# A Nanobody on Uridylate Kinase, Residue by Residue

The target is uridylate kinase from the Parcubacteria group, and the binder is a nanobody. Each chain is numbered sequentially.

Target sequence: MFYNRILLKLSGGLFSGEDGSGLNFSAIAKIADEIIAAKNSGIEITVVNGAGNIFRGRNRPPTFDRIAADQIGFMAGIPNSLALLEILNGNGVDTRLMSAFEIPGIARKFDPFKARKLLQEGKIIICAGGTGEAFFTHDTAAVLRALEIKADALFKATDVDGVYSEDPEVNPTAKRYDTLSYDEAIAKNLRILDQTAFTLAGENALPIVVFKWAPDSLSRVLKNPSLGTIIS

Starting nanobody: QVQLQESGGGLVQPGGSLRLSCAASGSGVTMGVAGWYRQVPGKERELVATIARNGRAQFADSARGRFTISRGNAKNTVYLQMNNLKPEDTAVYYCWSFIRGDYITLTWGQGTQVTVSS

The two are predicted to dock like this:
Amino acid sequence: MFYNRILLKLSGGLFSGEDGSGLNFSAIAKIADEIIAAKNSGIEITVVNGAGNIFRGRNRPPTFDRIAADQIGFMAGIPNSLALLEILNGNGVDTRLMSAFEIPGIARKFDPFKARKLLQEGKIIICAGGTGEAFFTHDTAAVLRALEIKADALFKATDVDGVYSEDPEVNPTAKRYDTLSYDEAIAKNLRILDQTAFTLAGENALPIVVFKWAPDSLSRVLKNPSLGTIIS
Amino acid sequence: QVQLQESGGGLVQPGGSLRLSCAASGSGVTMGVAGWYRQVPGKERELVATIARNGRAQFADSARGRFTISRGNAKNTVYLQMNNLKPEDTAVYYCWSFIRGDYITLTWGQGTQVTVSS
């Protein structure tokens, strides 16, 4: 086992399952099963989820103020977080919700010292509300939280099995990287995270594991990160 | 409280150059990752460039090749050198940084106007 503490980034689309939008509780239960299996292997886990199943900023009316659209976006992630929180706790796995801003009766404001202590006590943490700042993505939020909890790595669940030298749908000679340095990814302009998130992760030498989300995938990639791409 | 102050904006003719500066003030803090956003009138704020403490930089496509970003870590300052300026570069330029202290804190500057006009 190579990791003691991770942050898991989940796209909002995973929460809709086959429905394409909204909350699919069967799909969320499968997400919970993966998290529970990883926790039972002795790993401390923090989760950040996106909101794209509920709201995608690029689909907003063109007249929307950008700050307002971003506020809708990080608020739209909270229903996903609450659903996952309920399912994990219903399975007897003590899970706590923190948010970029306090939501009275629902979520405390994220506190890195409290979060680290809860993780050491065997709790799962879900971090909601993005960064709380407009213009920054849920990927930037995931990187920030990973640094604040002193995670060993950020695990980004995607619909592809890693990072390729170029689009393999366009060029069948494209090769998947088992490992990739931050410098090479920047030099080749590879799209792993948005530029702000990637710069933040690279400055702090945070390892990123990009892997395909599928049944049992988290448990497998935790044991063998070369099933995805390791950026370091 | 940490504050970011931009300077170096102004009026310039097409093809000209400007150098923007962004300095962090406050005791006991270090600028980590920093960068620039710009807001063209009537449009959304967009990323221009980012830079890590070790000098690793990334650029939006609109800035690549014409702009460079650098930093003086001892002075907690980041610079944006803008060359071959075009009317499309007219915008308010906002500095931002993840400031390192007891926590990592995202901080914005107030903005500096750049106007490219003949």

The structures and binding effects described here are all computed estimates, and only experiments could confirm them.

## CDR2 beside the E203 helix

The first variant took the starting design as its template and carried two CDR2 edits, A52R and Q58W. In the template, A52 packed on the target's E203, while Q58 packed on I186 and Q195 and hydrogen-bonded to T199 and to the backbone of Q195. The variant is predicted to bind more weakly, so the template stayed as it was. R52 did form a salt bridge with E203, along with contacts to T199 and G202, but W58 kept only its packing on Q195. Tryptophan's bulk and its poorer capacity for hydrogen bonding may have cost more than the new charge pair returned.

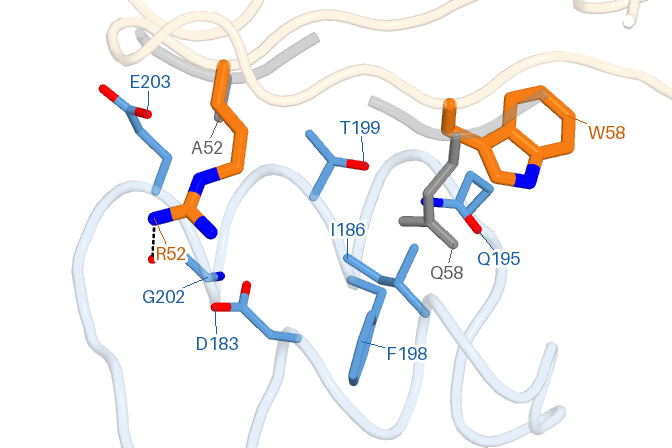
A52R and Q58W, with old side chains in gray, new ones in orange and the target's I186, Q195, T199 and E203 in blue. The close-ups each come from a single predicted structure, whose polar contacts are dashed; the description keeps to bonds found in a majority of the models.

The next variant paired R56L in CDR2 with F98M in CDR3. R56 made a salt bridge with the target's D183, and F98 packed on T140, L144 and L200. This too was a poorer predicted binder, and the template was kept. L56 rested on I186 and G202 instead, and M98 held on to L200 alone. The likely cost is a lost charge pair on one side and a lost aromatic ring on the other, though the two cannot be separated.

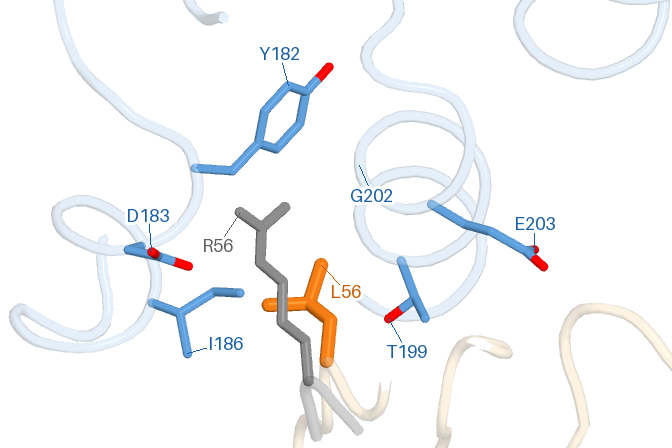
R56L near the target's D183, I186 and G202.

## CDR3 and the loop at E133 and F136

D102F and L106F came together in CDR3. D102 only grazed the target's F113, whereas L106 packed on E133 and F136. The modelled interaction got weaker, and the edits were dropped. On paper the new rings did well: F102 packed on F113, and F106 kept both of its predecessor's partners. Elsewhere, however, W96 lost its packing on F136 and R100 its hydrogen bond to N204. Perhaps the added bulk disturbed these neighbors.

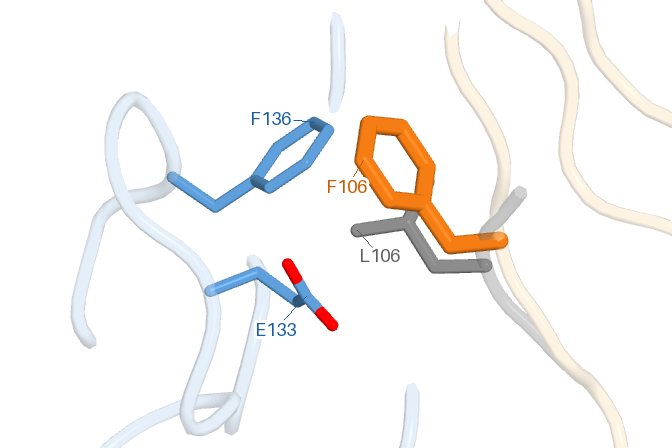
L106F beside the target's E133 and F136.

Another variant joined G32E in CDR1 to R100L in CDR3. G32 lay close to the target's E203 with little real contact, and R100 made a salt bridge with E203 and a hydrogen bond to N204. The predicted loss of binding was large, and the template stood. The model could not settle on a reliable placement, so no new contacts can be read. Charge offers a plausible reason: one edit brings a negative group near acidic E203, and the other removes a positive one.

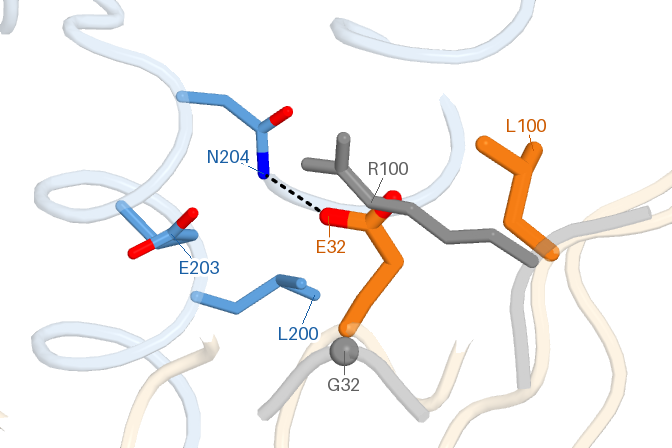
G32E and R100L around the target's L200, E203 and N204.

## CDR2 and CDR3 edited together

R56L returned, this time with its neighbor A57P. R56 held the salt bridge with D183, and A57 sat lightly against I186. The variant is predicted to bind less tightly than the template, which was retained. L56 packed on I186, but P57 had no lasting contact with the target; A52 also let go of E203, and Q58 lost its hydrogen bond to the backbone of Q195. Losing the positive charge near D183 may again have mattered, although the rigid proline could equally be to blame.

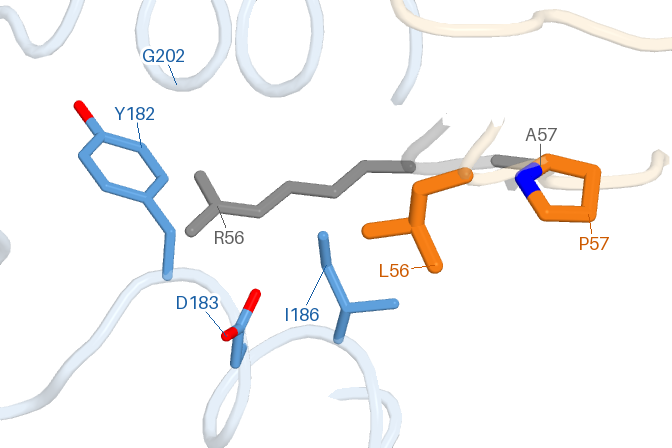
R56L and A57P near the target's D183, I186 and G202.

Two histidines were introduced next, A52H and R100H. A52 packed on E203, and R100 bridged to E203 while hydrogen-bonding to N204. The result was a weaker predicted binder, and neither edit was carried forward. H52 reached both T199 and E203, and H100 hydrogen-bonded to E203 and N204. Yet T50 lost its hydrogen bond to T199, L47 its packing on Q195, and Q58 its packing on I186. Histidine is also smaller than arginine and often uncharged, so it may be a weaker partner for E203.

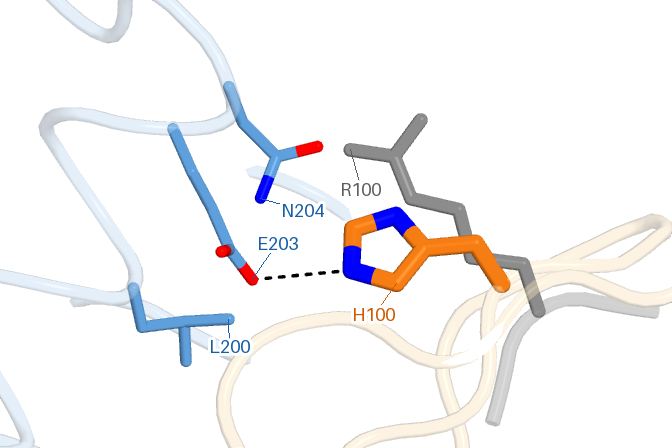
R100H beside the target's L200, E203 and N204.

Q58V and F98Q then exchanged polar for greasy at one position and greasy for polar at the other. Q58 hydrogen-bonded to T199 and to the backbone of Q195, and F98 packed on T140, L144 and L200. The modelled interaction became much weaker, leaving the template unchanged. No dependable pose emerged to show what replaced those contacts. The simplest inference is a double mismatch in polarity: valine's side chain cannot hydrogen-bond, and glutamine is a poor substitute for phenylalanine beside leucines.

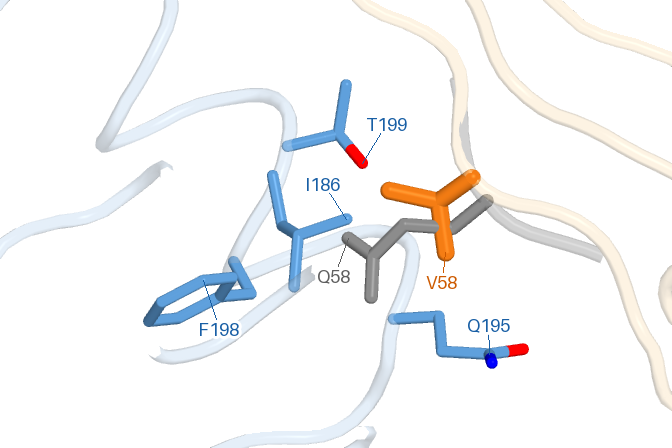
Q58V near the target's I186, Q195 and T199.

A gentler change at the same CDR3 position, F98L, came with I51T in CDR2. F98 had the contacts just described, and I51 only brushed T199. Predicted binding nevertheless fell sharply, and the template was kept. The new arrangement was too uncertain to interpret. Leucine is still greasy but is smaller and has no ring, which may be part of the problem; how much I51T contributed is unknown.

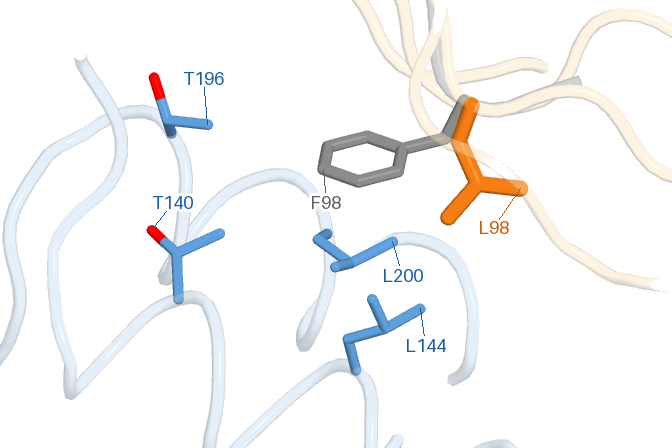
F98L against the target's T140, L144, T196 and L200.

## CDR1 and the outer end of CDR3

G32N and Y103M edited two loops at once. G32 made slight contact with E203, and Y103 packed on the target's P112 and F113. Compared with the template, this was a poorer predicted binder, so it was set aside. N32 gained packing on E203 and a hydrogen bond to N204, and M103 kept both of the tyrosine's partners. The losses lay in CDR2, where T50 no longer packed on T199 and both Q58 and F59 lost hydrogen bonds to Q195. Those losses may have outweighed the local gains.

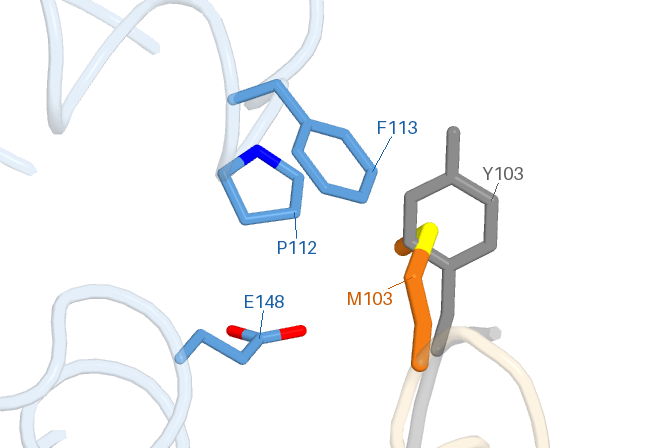
Y103M over the target's P112, F113 and E148.

V33E and L106E placed two acids at the interface. V33 packed on T199, L200 and E203, with its backbone hydrogen-bonded to E203; L106 packed on E133 and F136. The variant is predicted to bind far more weakly, and the template remained. Its pose could not be trusted in detail. Like charges offer a likely explanation, since each new glutamate would sit near one of the target's own, E203 or E133.

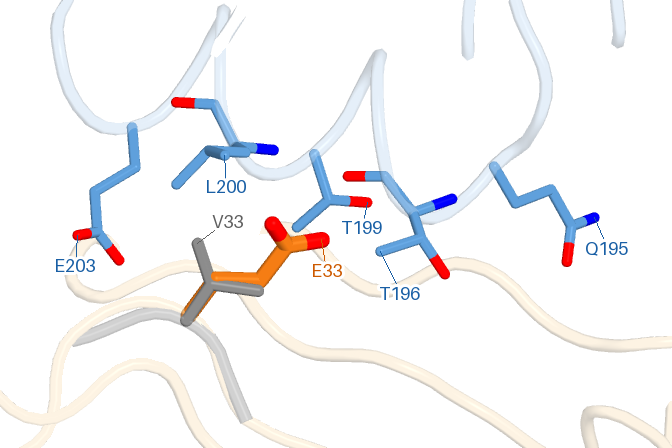
V33E laid onto the earlier design's pose, with the target's T196, T199, L200 and E203.

V29S and T30S, both in CDR1, changed residues that had no steady contact with the target. This variant is predicted to bind more tightly, and it became the new template. Neither serine touched the target either. Elsewhere, F98 added packing on F136, and D102 now packed on F113. These shifts fit the improvement, but the contacts do not show how the serines would have caused them.

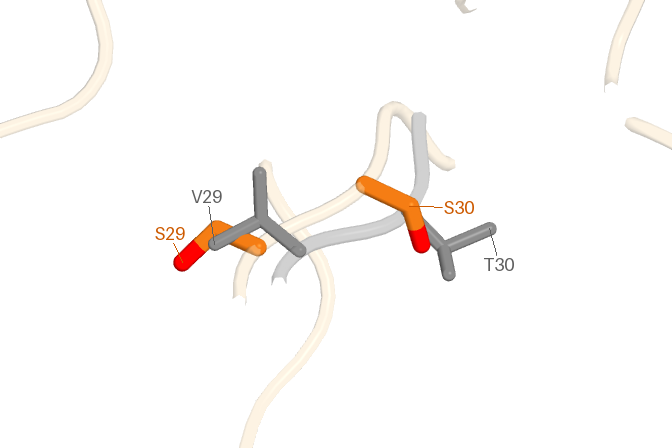
V29S and T30S, with no target residue close enough to be drawn.

## CDR2, CDR3 and the E203 contacts

On this updated template, T50R and Y103R each introduced an arginine. T50 packed on and hydrogen-bonded to T199, and Y103 packed on P112 and F113. The modelled interaction weakened greatly, and both edits were discarded. R50 turned to Q195 and T196, with a hydrogen bond to T196, while R103 kept only P112. E44 lost its salt bridge with R66, L47 its packing on Q195, and A52 its packing on E203. A side chain as large as arginine may simply not fit at position 50 without displacing its neighbors.

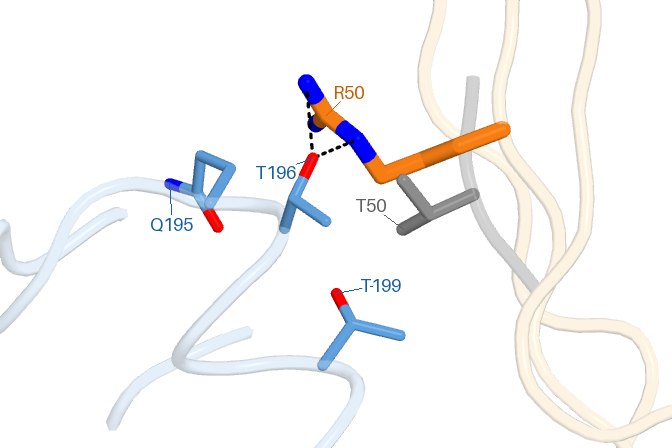
T50R near the target's Q195, T196 and T199.

F59Y and F98G followed. F59 contributed a backbone hydrogen bond to Q195, and F98 now packed on F136, T140, L144 and L200. Predicted binding dropped by a wide margin, so the template did not change. G98 made no steady contact and Y59 barely met Q195. Y37 gained a hydrogen bond to T196 but lost its contacts with F135, and L106 shifted toward T131 and L144. Glycine has no side chain to fill the space left by the ring, which probably explains much of the loss.

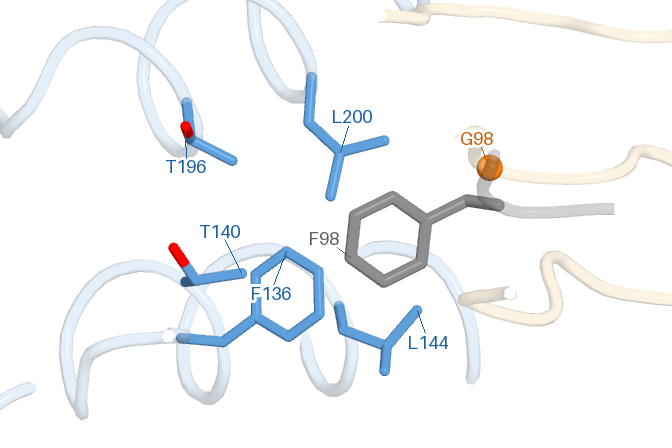
F98G facing the target's F136, T140, L144 and L200.

G32A was then combined with R53P. G32 lay near E203, and R53 packed on E203 while its backbone hydrogen-bonded to the same residue. This was a much poorer predicted binder, and the template was left alone. With no trustworthy pose, the new contacts stay unknown. Proline removes arginine's positive charge beside E203, a reasonable but unproven cause.

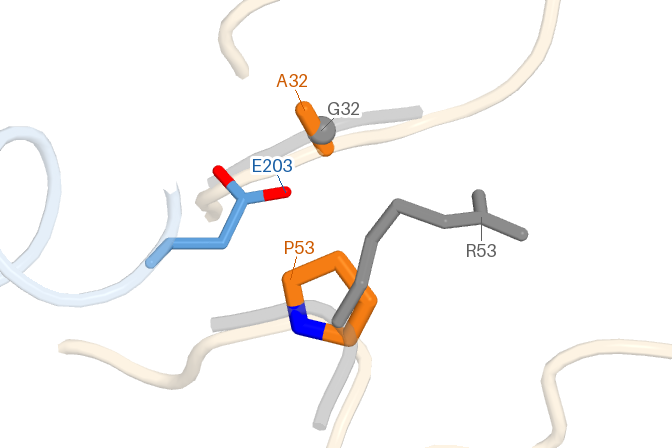
R53P and G32A beside the target's E203.

## Position 33 and the tip of CDR3

V33Y and Y103T moved a tyrosine into CDR1 and took one out of CDR3. V33 packed on T199, L200 and E203 and hydrogen-bonded to E203 through its backbone; Y103 packed on P112 and F113. The pair is predicted to strengthen binding, and both edits entered the template. Y33 packed on T196 and T199 and kept the backbone hydrogen bond, whereas T103 made only light contact with P112, R116 and E148. The side chain of R53 gained a hydrogen bond to the backbone of E203, Q58 one to Q195, and W108 one to E133. Tyrosine's larger surface may suit the two threonines, but the edits were not tested apart.

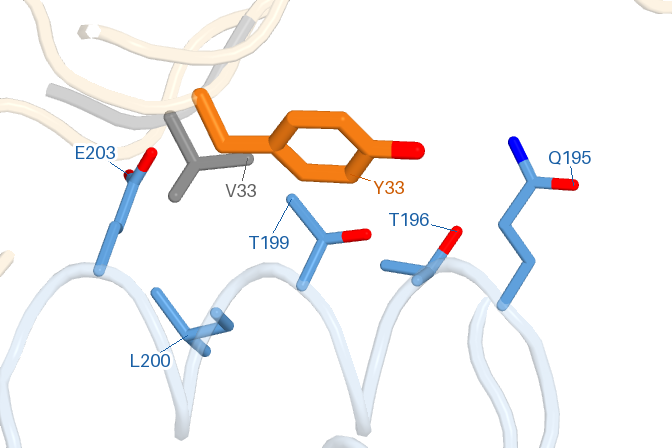
V33Y near the target's T196, T199, L200 and E203.

M31I and D102E were both conservative. M31 had no steady contact with the target, and D102 lightly touched F113 and R116. The result was a better predicted binder, and it became the template. I31 still made no lasting contact, and E102 touched the same two residues just as lightly. Q58 even lost its hydrogen bond to Q195, so the listed contacts do not account for the gain.

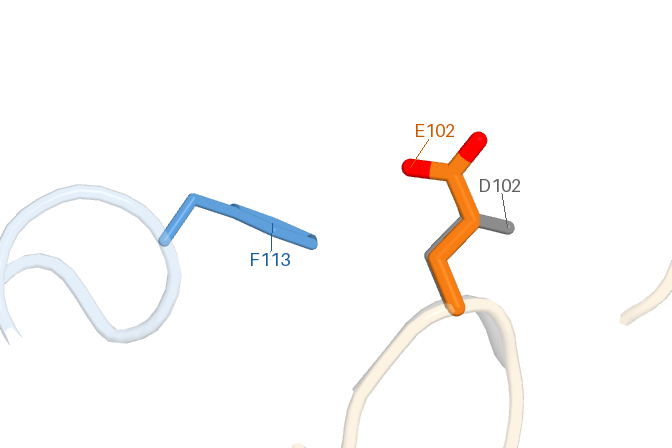
D102E beside the target's F113.

## The resulting interface

The best design was this M31I and D102E variant, which also carries V29S, T30S, V33Y and Y103T. It is predicted to bind far more tightly than the starting nanobody.

Final nanobody: QVQLQESGGGLVQPGGSLRLSCAASGSGSSIGYAGWYRQVPGKERELVATIARNGRAQFADSARGRFTISRGNAKNTVYLQMNNLKPEDTAVYYCWSFIRGETITLTWGQGTQVTVSS

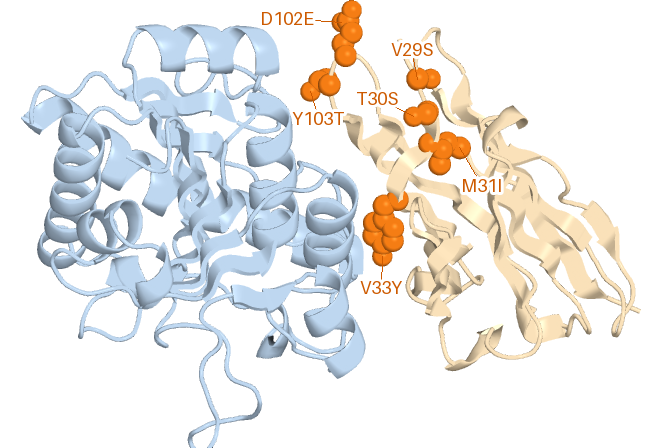
The whole final complex, with the target in pale blue, the binder in pale orange and the side chains that differ from the start as orange spheres.

## What this target wants from a binder

The predictions favor a large aromatic residue at 98, set against F136, T140, L144, T196 and L200. Methionine, leucine, glutamine and glycine all appeared there in weaker variants, each alongside another edit. L106 and W108 extend this greasy contact to E133, F135 and F136; neither phenylalanine nor glutamate at 106 came with an improvement.

Around E203 and N204, the predictions favor keeping R53 and R100 and avoiding added acids. More positive charge is no sure remedy, since A52R made a salt bridge in a weaker variant. Tyrosine at 33 looks favorable, though it was tested only with Y103T. Position 32 is best left as glycine, and T50 as a small polar residue.

Q58 appears worth keeping, even though its hydrogen bonds came and went. R56 is less certain: both variants that lost it were weaker, yet it has no listed contact in the final design. At 103, threonine appeared in an improved variant, so a large side chain there seems unnecessary. The gains that came with edits at 29, 30, 31 and 102 are a reminder that residues with little or no direct contact can still matter, for reasons the contacts do not reveal.